Researcher: An arginine on one of the target's helices meets several binder side chains at once. The target is a Nudix hydrolase domain-containing protein from Corynebacterium.

Target sequence: MSENPTSPSSTADISEIVAIVLRDTHGRVLVIRATSTPEFVLPFGSIDTTIDPARAAQLIAHEAVRAVIDMSKLRRLATYVSSAANGAPETIHAHVYVYEEEISVAHPDKEIAELAWVDPAAPDVEIAPLLKERVFPAL

Starting binder, with two helices: GAAEMARYHAEFDRLFGELGAVQRDDSLSEEEKARIMEPLFPAVDVLLAGWLEQVEEDKRANQ

Structure prediction before any mutation:
């Protein structure tokens, strides 16, 4: 008689994302906004735990904003914990990377409603609190 | 497995190396860079799709 349950329902509702700080030659940070939300965020994407985060960051930057980055110039900033937007029950673990070279962005993806370059010390658009209160001060 | 993943990483390095060389070429205008780089984006997309499929295959093999 076996009583060894494997219960995925006891797994915390955690979503792992990678987000990337990309800077222009003026030290401004690239932020993006979907049509459905008023807040700007870093370019980000979901991460599978079997995927190398640096490769994930390179691919996410390309998918989101067609940025072309060199993985060897990524630096891990920190992991930030946040509540999911839109009332979803999961907790977000945001693994934030900084790209250590200035870039120019070729094209926003069609799903991005707006792209902006903001001064992290004085952002002039509505940015997510995690970015404003945690990420930008740590740059 | 490891051999397949190494091939995907090598192909990503090649494509992003080529794209990066164009992006850093200061003799090209932004319009010229886009004209050269944009035809390579579908190759990145195809490679990404294959890589994600391999990731899923590897996950199933570990179950």
């Amino acid at each position: 008689m076996s009583e060894n349950p494997t219960s995925p329902s006891s797994t915390a509702d955690i979503s792992e994302i990678v987000a990337i700080v990309l800077r222009d030659t003026h030290g401004r940070v690239l932020v993006i906004r979907a049509t459905s939300t008023p807040e700007f965020v870093l370019p980000f994407g979901s991460i599978d735990t079997t995927i190398d985060p640096a490769r994930a960051a390179q691919l996410i930057a390309h998918e989101a904003v067609r940025a072309v980055i060199d993985m060897s110039k990524l630096r891990r900033l920190a992991t930030y914990v946040s509540s999911a937007a839109n009332g979803a029950p999961e907790t977000i673990h945001a693994h934030v990377y900084v790209y250590e070279e200035e870039i120019s962005v070729a094209h926003p993806d069609k799903e991005i409603a707006e792209l902006a370059w903001v001064d992290p010390a004085a952002p002039d658009v509505e940015i997510a609190p995690l970015l404003k209160e945690r990420v930008f001060p740590a740059l | 497995g490891a051999a397949e993943m190494a091939r995907y990483h090598a192909e990503f390095d090649r494509l992003f190396g080529e794209l990066g060389a164009v992006q850093r070429d200061d003799s090209l205008s932004e319009e010229e860079k886009a004209r050269i780089m944009e035809p390579l984006f579908p190759a990145v997309d195809v490679l990404l799709a294959g890589w994600l499929e391999q990731v899923e295959e590897d996950k199933r093999a570990n179950q």

Modeller: That arginine is R55. Nearby, the target offers L59 and H62 on a helix, and I51 and V68 in loops. Every structure and effect here comes from prediction, with nothing measured. Each design is compared with the reference, the best binder so far.

Researcher: Binder F12 rests on target R55 and L59, and binder L19 on target V68. How does F12V/L19E affect the favourability of binding?

Modeller: It is predicted to fall. V12 only grazes the target, and binder H9 loses its hydrogen bonds to R55, although E19 gains one to target H62. Valine may be too short to replace the ring.

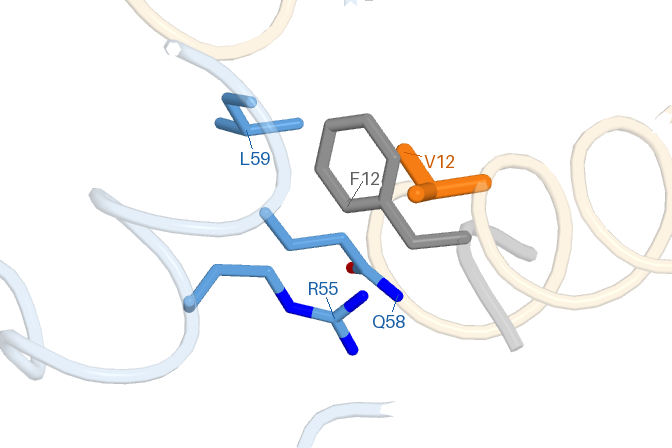
F12V beside target R55, Q58 and L59, with the old side chain gray, the new orange and the target blue. Throughout, dashed lines are the polar contacts of just the one model drawn; the text counts only contacts that most of the models share.

Researcher: Binder F16 lies against target Q58, L59 and H62, while binder E56 has no lasting contact. Will F16Y/E56D bind worse?

Modeller: Yes, the prediction is worse. Y16 trades L59 for target V68, and D56 sits near target D48. A poorly accommodated hydroxyl or repulsion between the acids could be responsible.

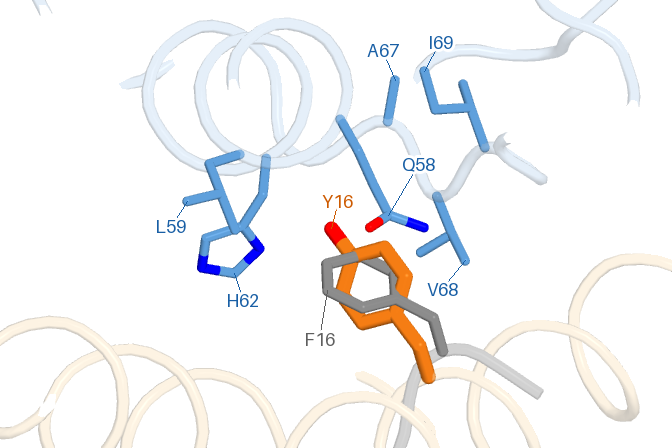
F16Y among target Q58, L59, H62 and V68.

Researcher: F16Y/F41L also replaces the binder ring on target H62 and R66. Is binding lower or higher?

Modeller: Much lower, as modelled. The binder shifts, Y16 keeps only target Q58, and L41 has no stable partner. Changing both rings probably strips away the packing around H62.

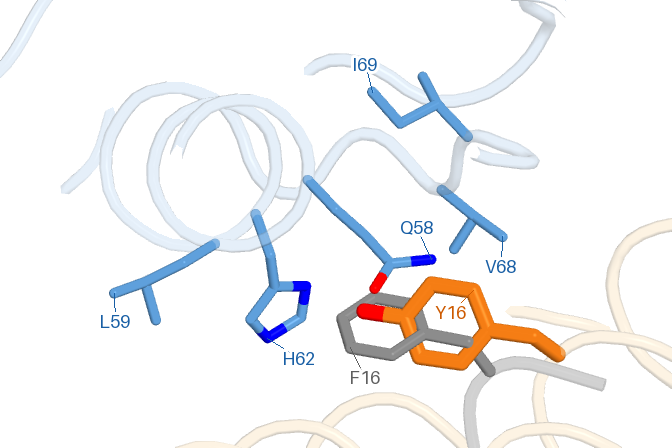
F16Y with target Q58, L59, H62 and V68.

Researcher: Binder D13 forms a salt bridge with target R55, and binder W51 covers target I51 and L59. Would D13Y/W51E loosen the hold?

Modeller: Yes, it is expected to loosen. Y13 hydrogen-bonds to target R55 and Q58, and E51 pairs with R55. These polar gains apparently cannot repay the lost nonpolar cover and binder H9's lost hydrogen bonds.

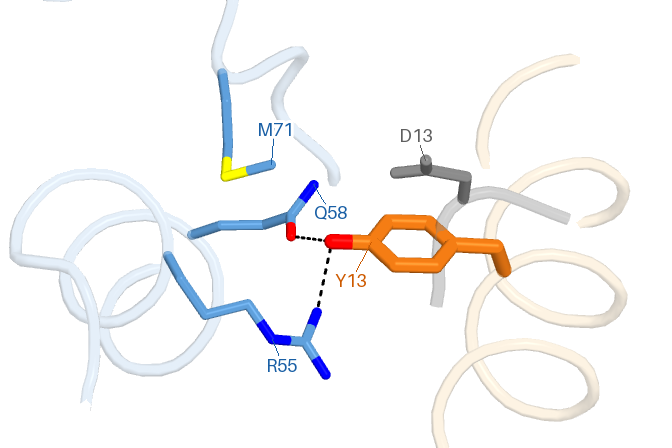
D13Y near target R55, Q58 and M71.

Researcher: Binder L48 touches target E63, and binder V55 touches target I51. What follows from L48F/V55P?

Modeller: Predicted binding is essentially unchanged. The binder shifts, placing F48 on target R55, Q58 and L59, while P55 loses contact and binder D13 loses its salt bridge. Gains and losses may cancel.

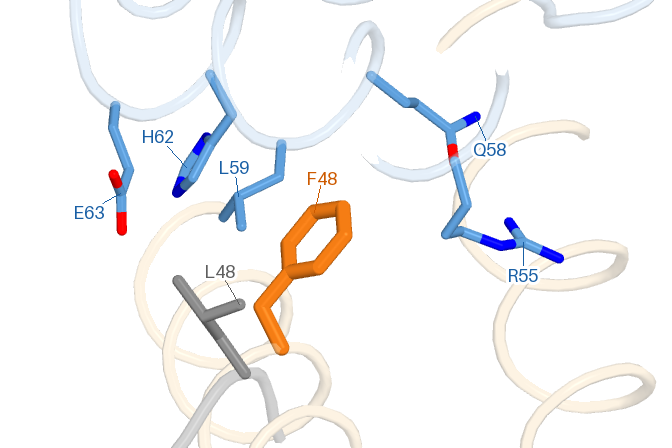
L48F with target R55, Q58, L59, H62 and E63.

Researcher: Does F16T alone, removing the ring from target Q58, L59 and H62, strengthen or weaken the complex?

Modeller: It weakens the modelled complex, so the reference is still the starting binder. T16 packs only against target V68. A small polar side chain probably cannot fill the space the phenylalanine occupies.

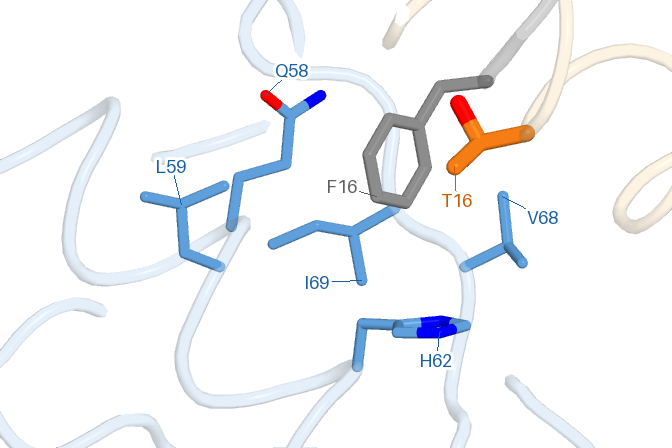
F16T near target Q58, L59, H62 and V68.

Researcher: Neither binder A3 nor P39 has a lasting target contact. How does A3E/P39A affect favourability?

Modeller: Computed favourability rises, and this becomes the reference. Neither new residue engages the target, and binder Q23 loses a hydrogen bond to target V68's backbone, so contacts offer no explanation. Removing a proline might steady the second helix.

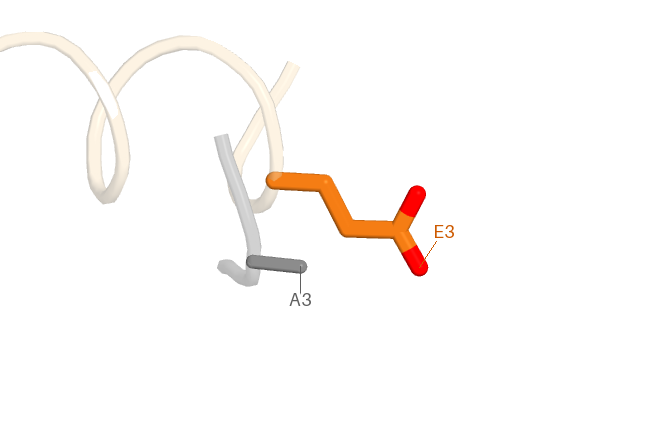
A3E, with no target residue close enough to draw.

Researcher: Binder G20 just brushes target V68, and binder L47 has no regular partner. Is G20Y/L47A going to bind worse?

Modeller: No, it is predicted to bind better, and both substitutions stay. Y20 lies against target D70 and E101 and hydrogen-bonds to K73 and E101. Binder R24 gains a salt bridge to E101, and binder D45 a hydrogen bond to target H62. The wider interface may help, though A47 could also contribute.

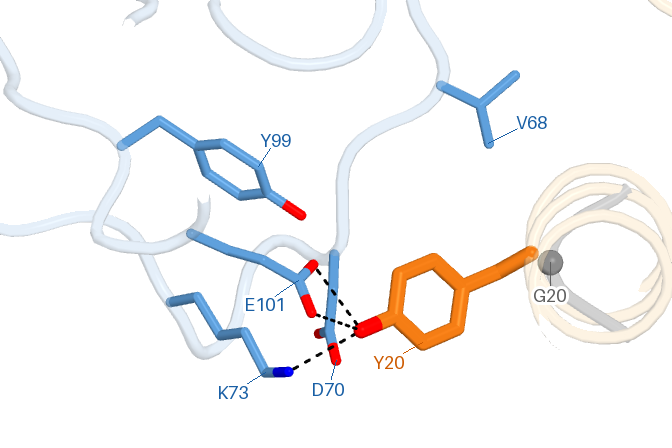
G20Y with target V68, D70, K73, Y99 and E101.

Researcher: Binder P42 makes no persistent contact. Is binding lower or higher after P42D?

Modeller: Higher in the prediction, making this the reference. D42 makes no lasting contact either. Proline lacks the amide hydrogen used in helical hydrogen bonds, so replacing it may improve the second helix.

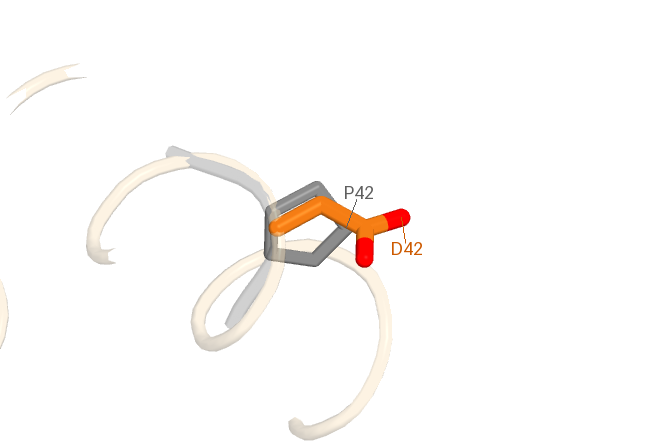
P42D, with no target residue within drawing range.

Researcher: Binder A2 and Y8 are also off the interface. Would A2E/Y8H loosen the hold?

Modeller: No, the modelled hold is about the same, and the reference stands. Both replacements stay off the interface, which probably explains it.

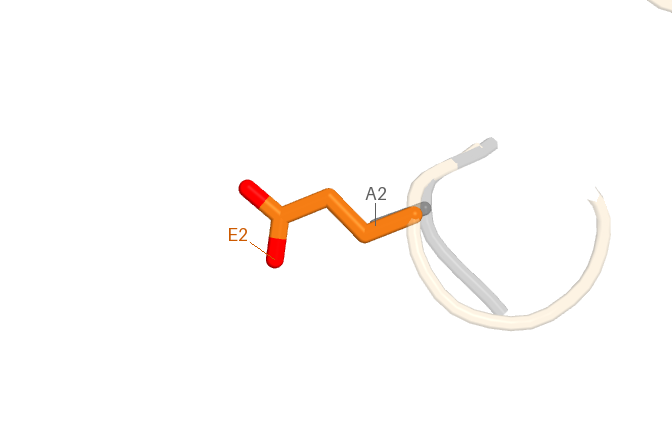
A2E, with no target residue near enough to show.

Researcher: Binder Y20 now touches target V68, D70, K73 and E101, and W51 still covers target I51 and L59. What consequence does Y20G/W51F have?

Modeller: Little, by the prediction, so Y20 and W51 stay. F51 keeps both partners, but G20 barely reaches V68, and binder R24 loses its salt bridge. Either the tyrosine matters less than its contacts suggest, or F51 compensates.

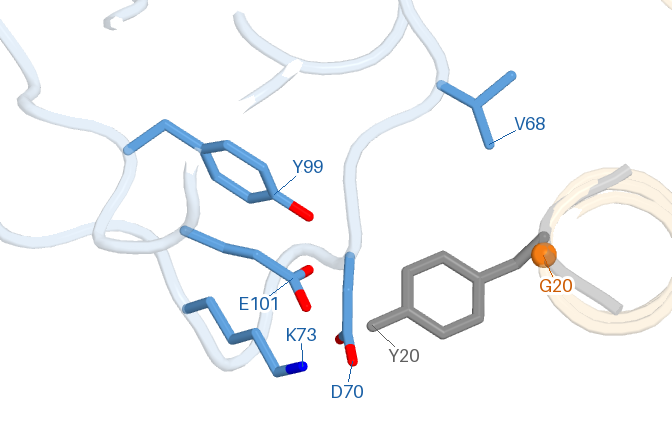
Y20G with target V68, D70, K73, Y99 and E101.

Researcher: Binder D13 pairs with target R55, and binder L48 now touches target L59 and E63. Does D13Q/L48Y strengthen or weaken the complex?

Modeller: It weakens the predicted complex greatly. Neutral Q13 hardly touches R55, while Y48 keeps the leucine's partners. The lost salt bridge is a suspect, but L48F/V55P loses it without net cost, so the tyrosine's fit may matter too.

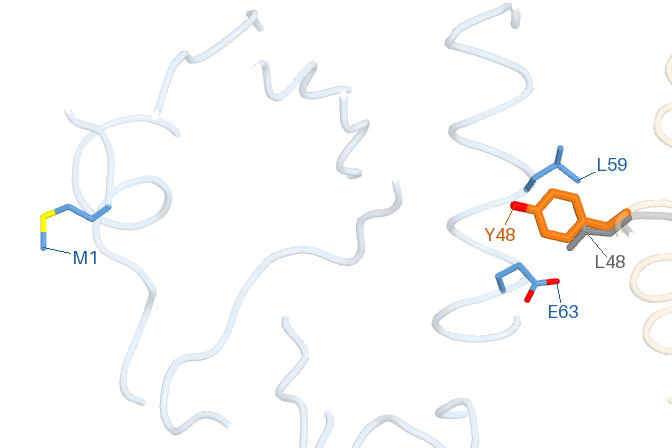
L48Y beside target M1, L59 and E63.

Researcher: Binder F16 still spans target Q58, L59 and H62, with binder L19 on target V68. How does F16L/L19V affect favourability?

Modeller: Computed favourability drops sharply. The binder docks differently, with L16 on L59 and H62, and V19 only skimming target I51 and L59. Two smaller side chains may be unable to anchor the first helix in its original place.

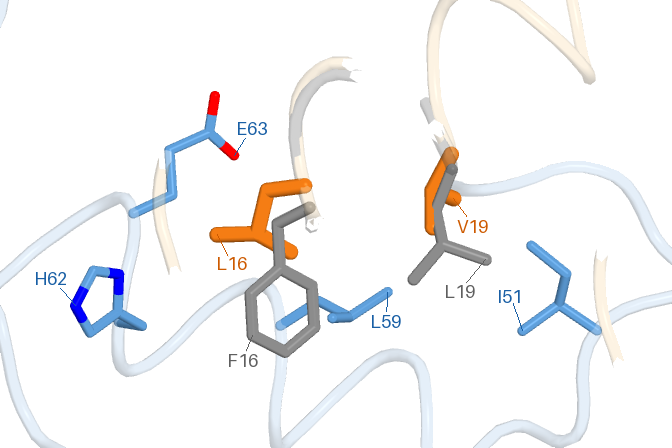
F16L/L19V, the old binder laid onto the new pose, with target I51, L59, H62 and E63.

Researcher: Binder A49 has no regular target partner. Will A49P bind worse?

Modeller: No, about equally in the model, and it is not kept. P49 also stays clear of the target. Proline usually strains a helix, so this result cautions against a blanket rule about removing it.

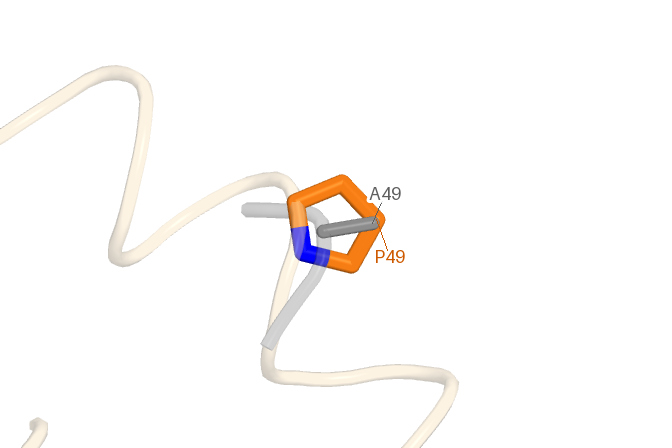
A49P, with no target residue close enough to draw.

Researcher: Binder R24 pairs with target E101, and binder W51 sits on target I51 and L59. Is binding lower or higher after R24K/W51Y?

Modeller: Neither, as predicted, so the reference holds. K24 keeps the salt bridge and Y51 both nonpolar partners. A positive charge and an aromatic ring seem sufficient for these roles.

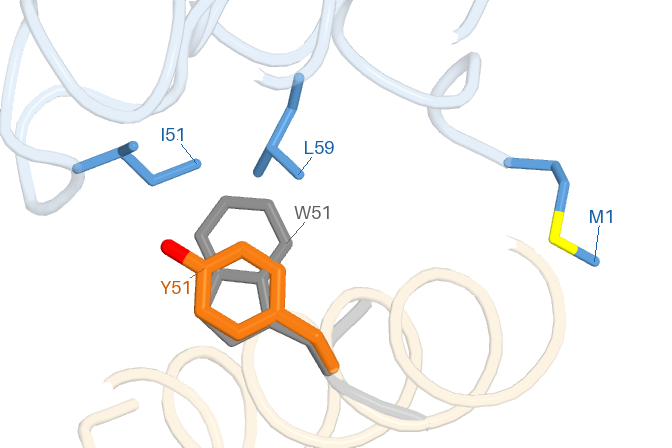
W51Y with target M1, I51 and L59.

Researcher: Would A2E alone, at a binder position without target contacts, loosen the hold?

Modeller: No, the expected hold is unchanged, as with A2E/Y8H, and A2 stays. The glutamate finds no target partner.

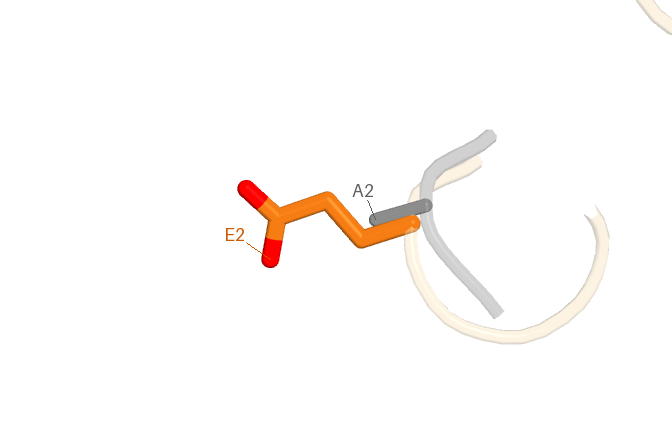
A2E alone, with no target residue within drawing range.

Researcher: Binder H9 packs against and hydrogen-bonds to target R55, and binder V44 touches target H62. What follows from H9E/V44L?

Modeller: Predicted binding stays about level, so neither is adopted. E9 keeps the backbone hydrogen bond and forms a salt bridge with R55, while L44 still meets H62. Each seems to fill its predecessor's role.

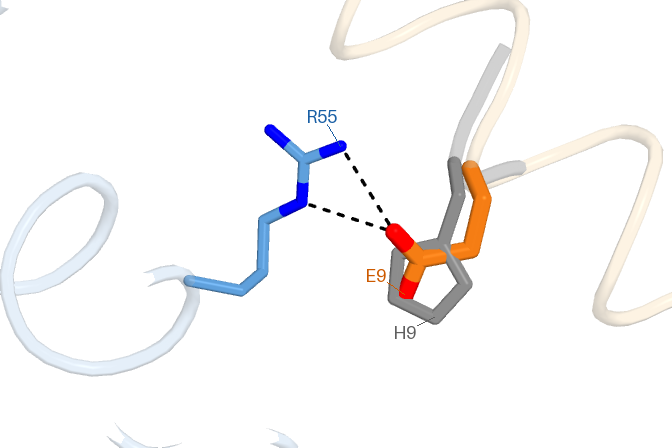
H9E beside target R55.

Researcher: Which design is best overall, and what does this target want?

Modeller: The best carries A3E/P39A, G20Y/L47A and P42D. It is predicted to bind far better than the starting binder, with a confidently modelled interface.

Its sequence: GAEEMARYHAEFDRLFGELYAVQRDDSLSEEEKARIMEALFDAVDVALAGWLEQVEEDKRANQ

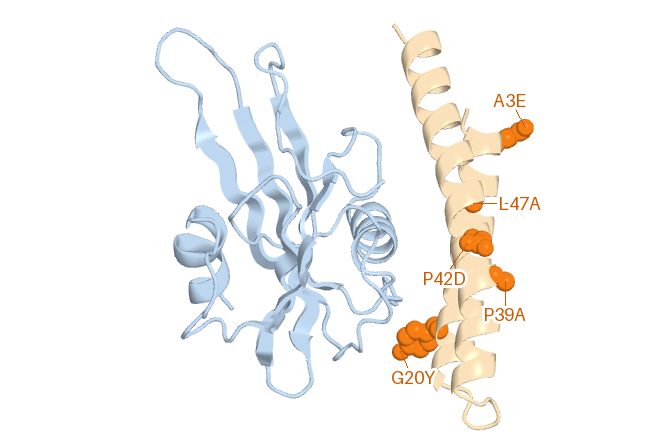
The final complex, target pale blue and binder pale orange, with side chains that differ from the start as orange spheres.

Modeller: The predictions favor large nonpolar side chains across target L59, H62 and V68. Binder F16 has the clearest support, since every design replacing it does worse. F12, L19 and F41 look worth keeping, though each is changed only in a pair. Binder position 51 suits an aromatic ring over target I51 and L59.

Around that core, they favor polar partners for target R55: histidine or glutamate at binder position 9, and probably aspartate at 13. Binder Y20 and a positive charge at 24 reach target E101, with uncertain benefit. Away from the interface, the favored designs drop the prolines at binder positions 39 and 42. The predictions argue against shrinking the core side chains, trading their packing for charge, or combining a neutral residue 13 with tyrosine at 48.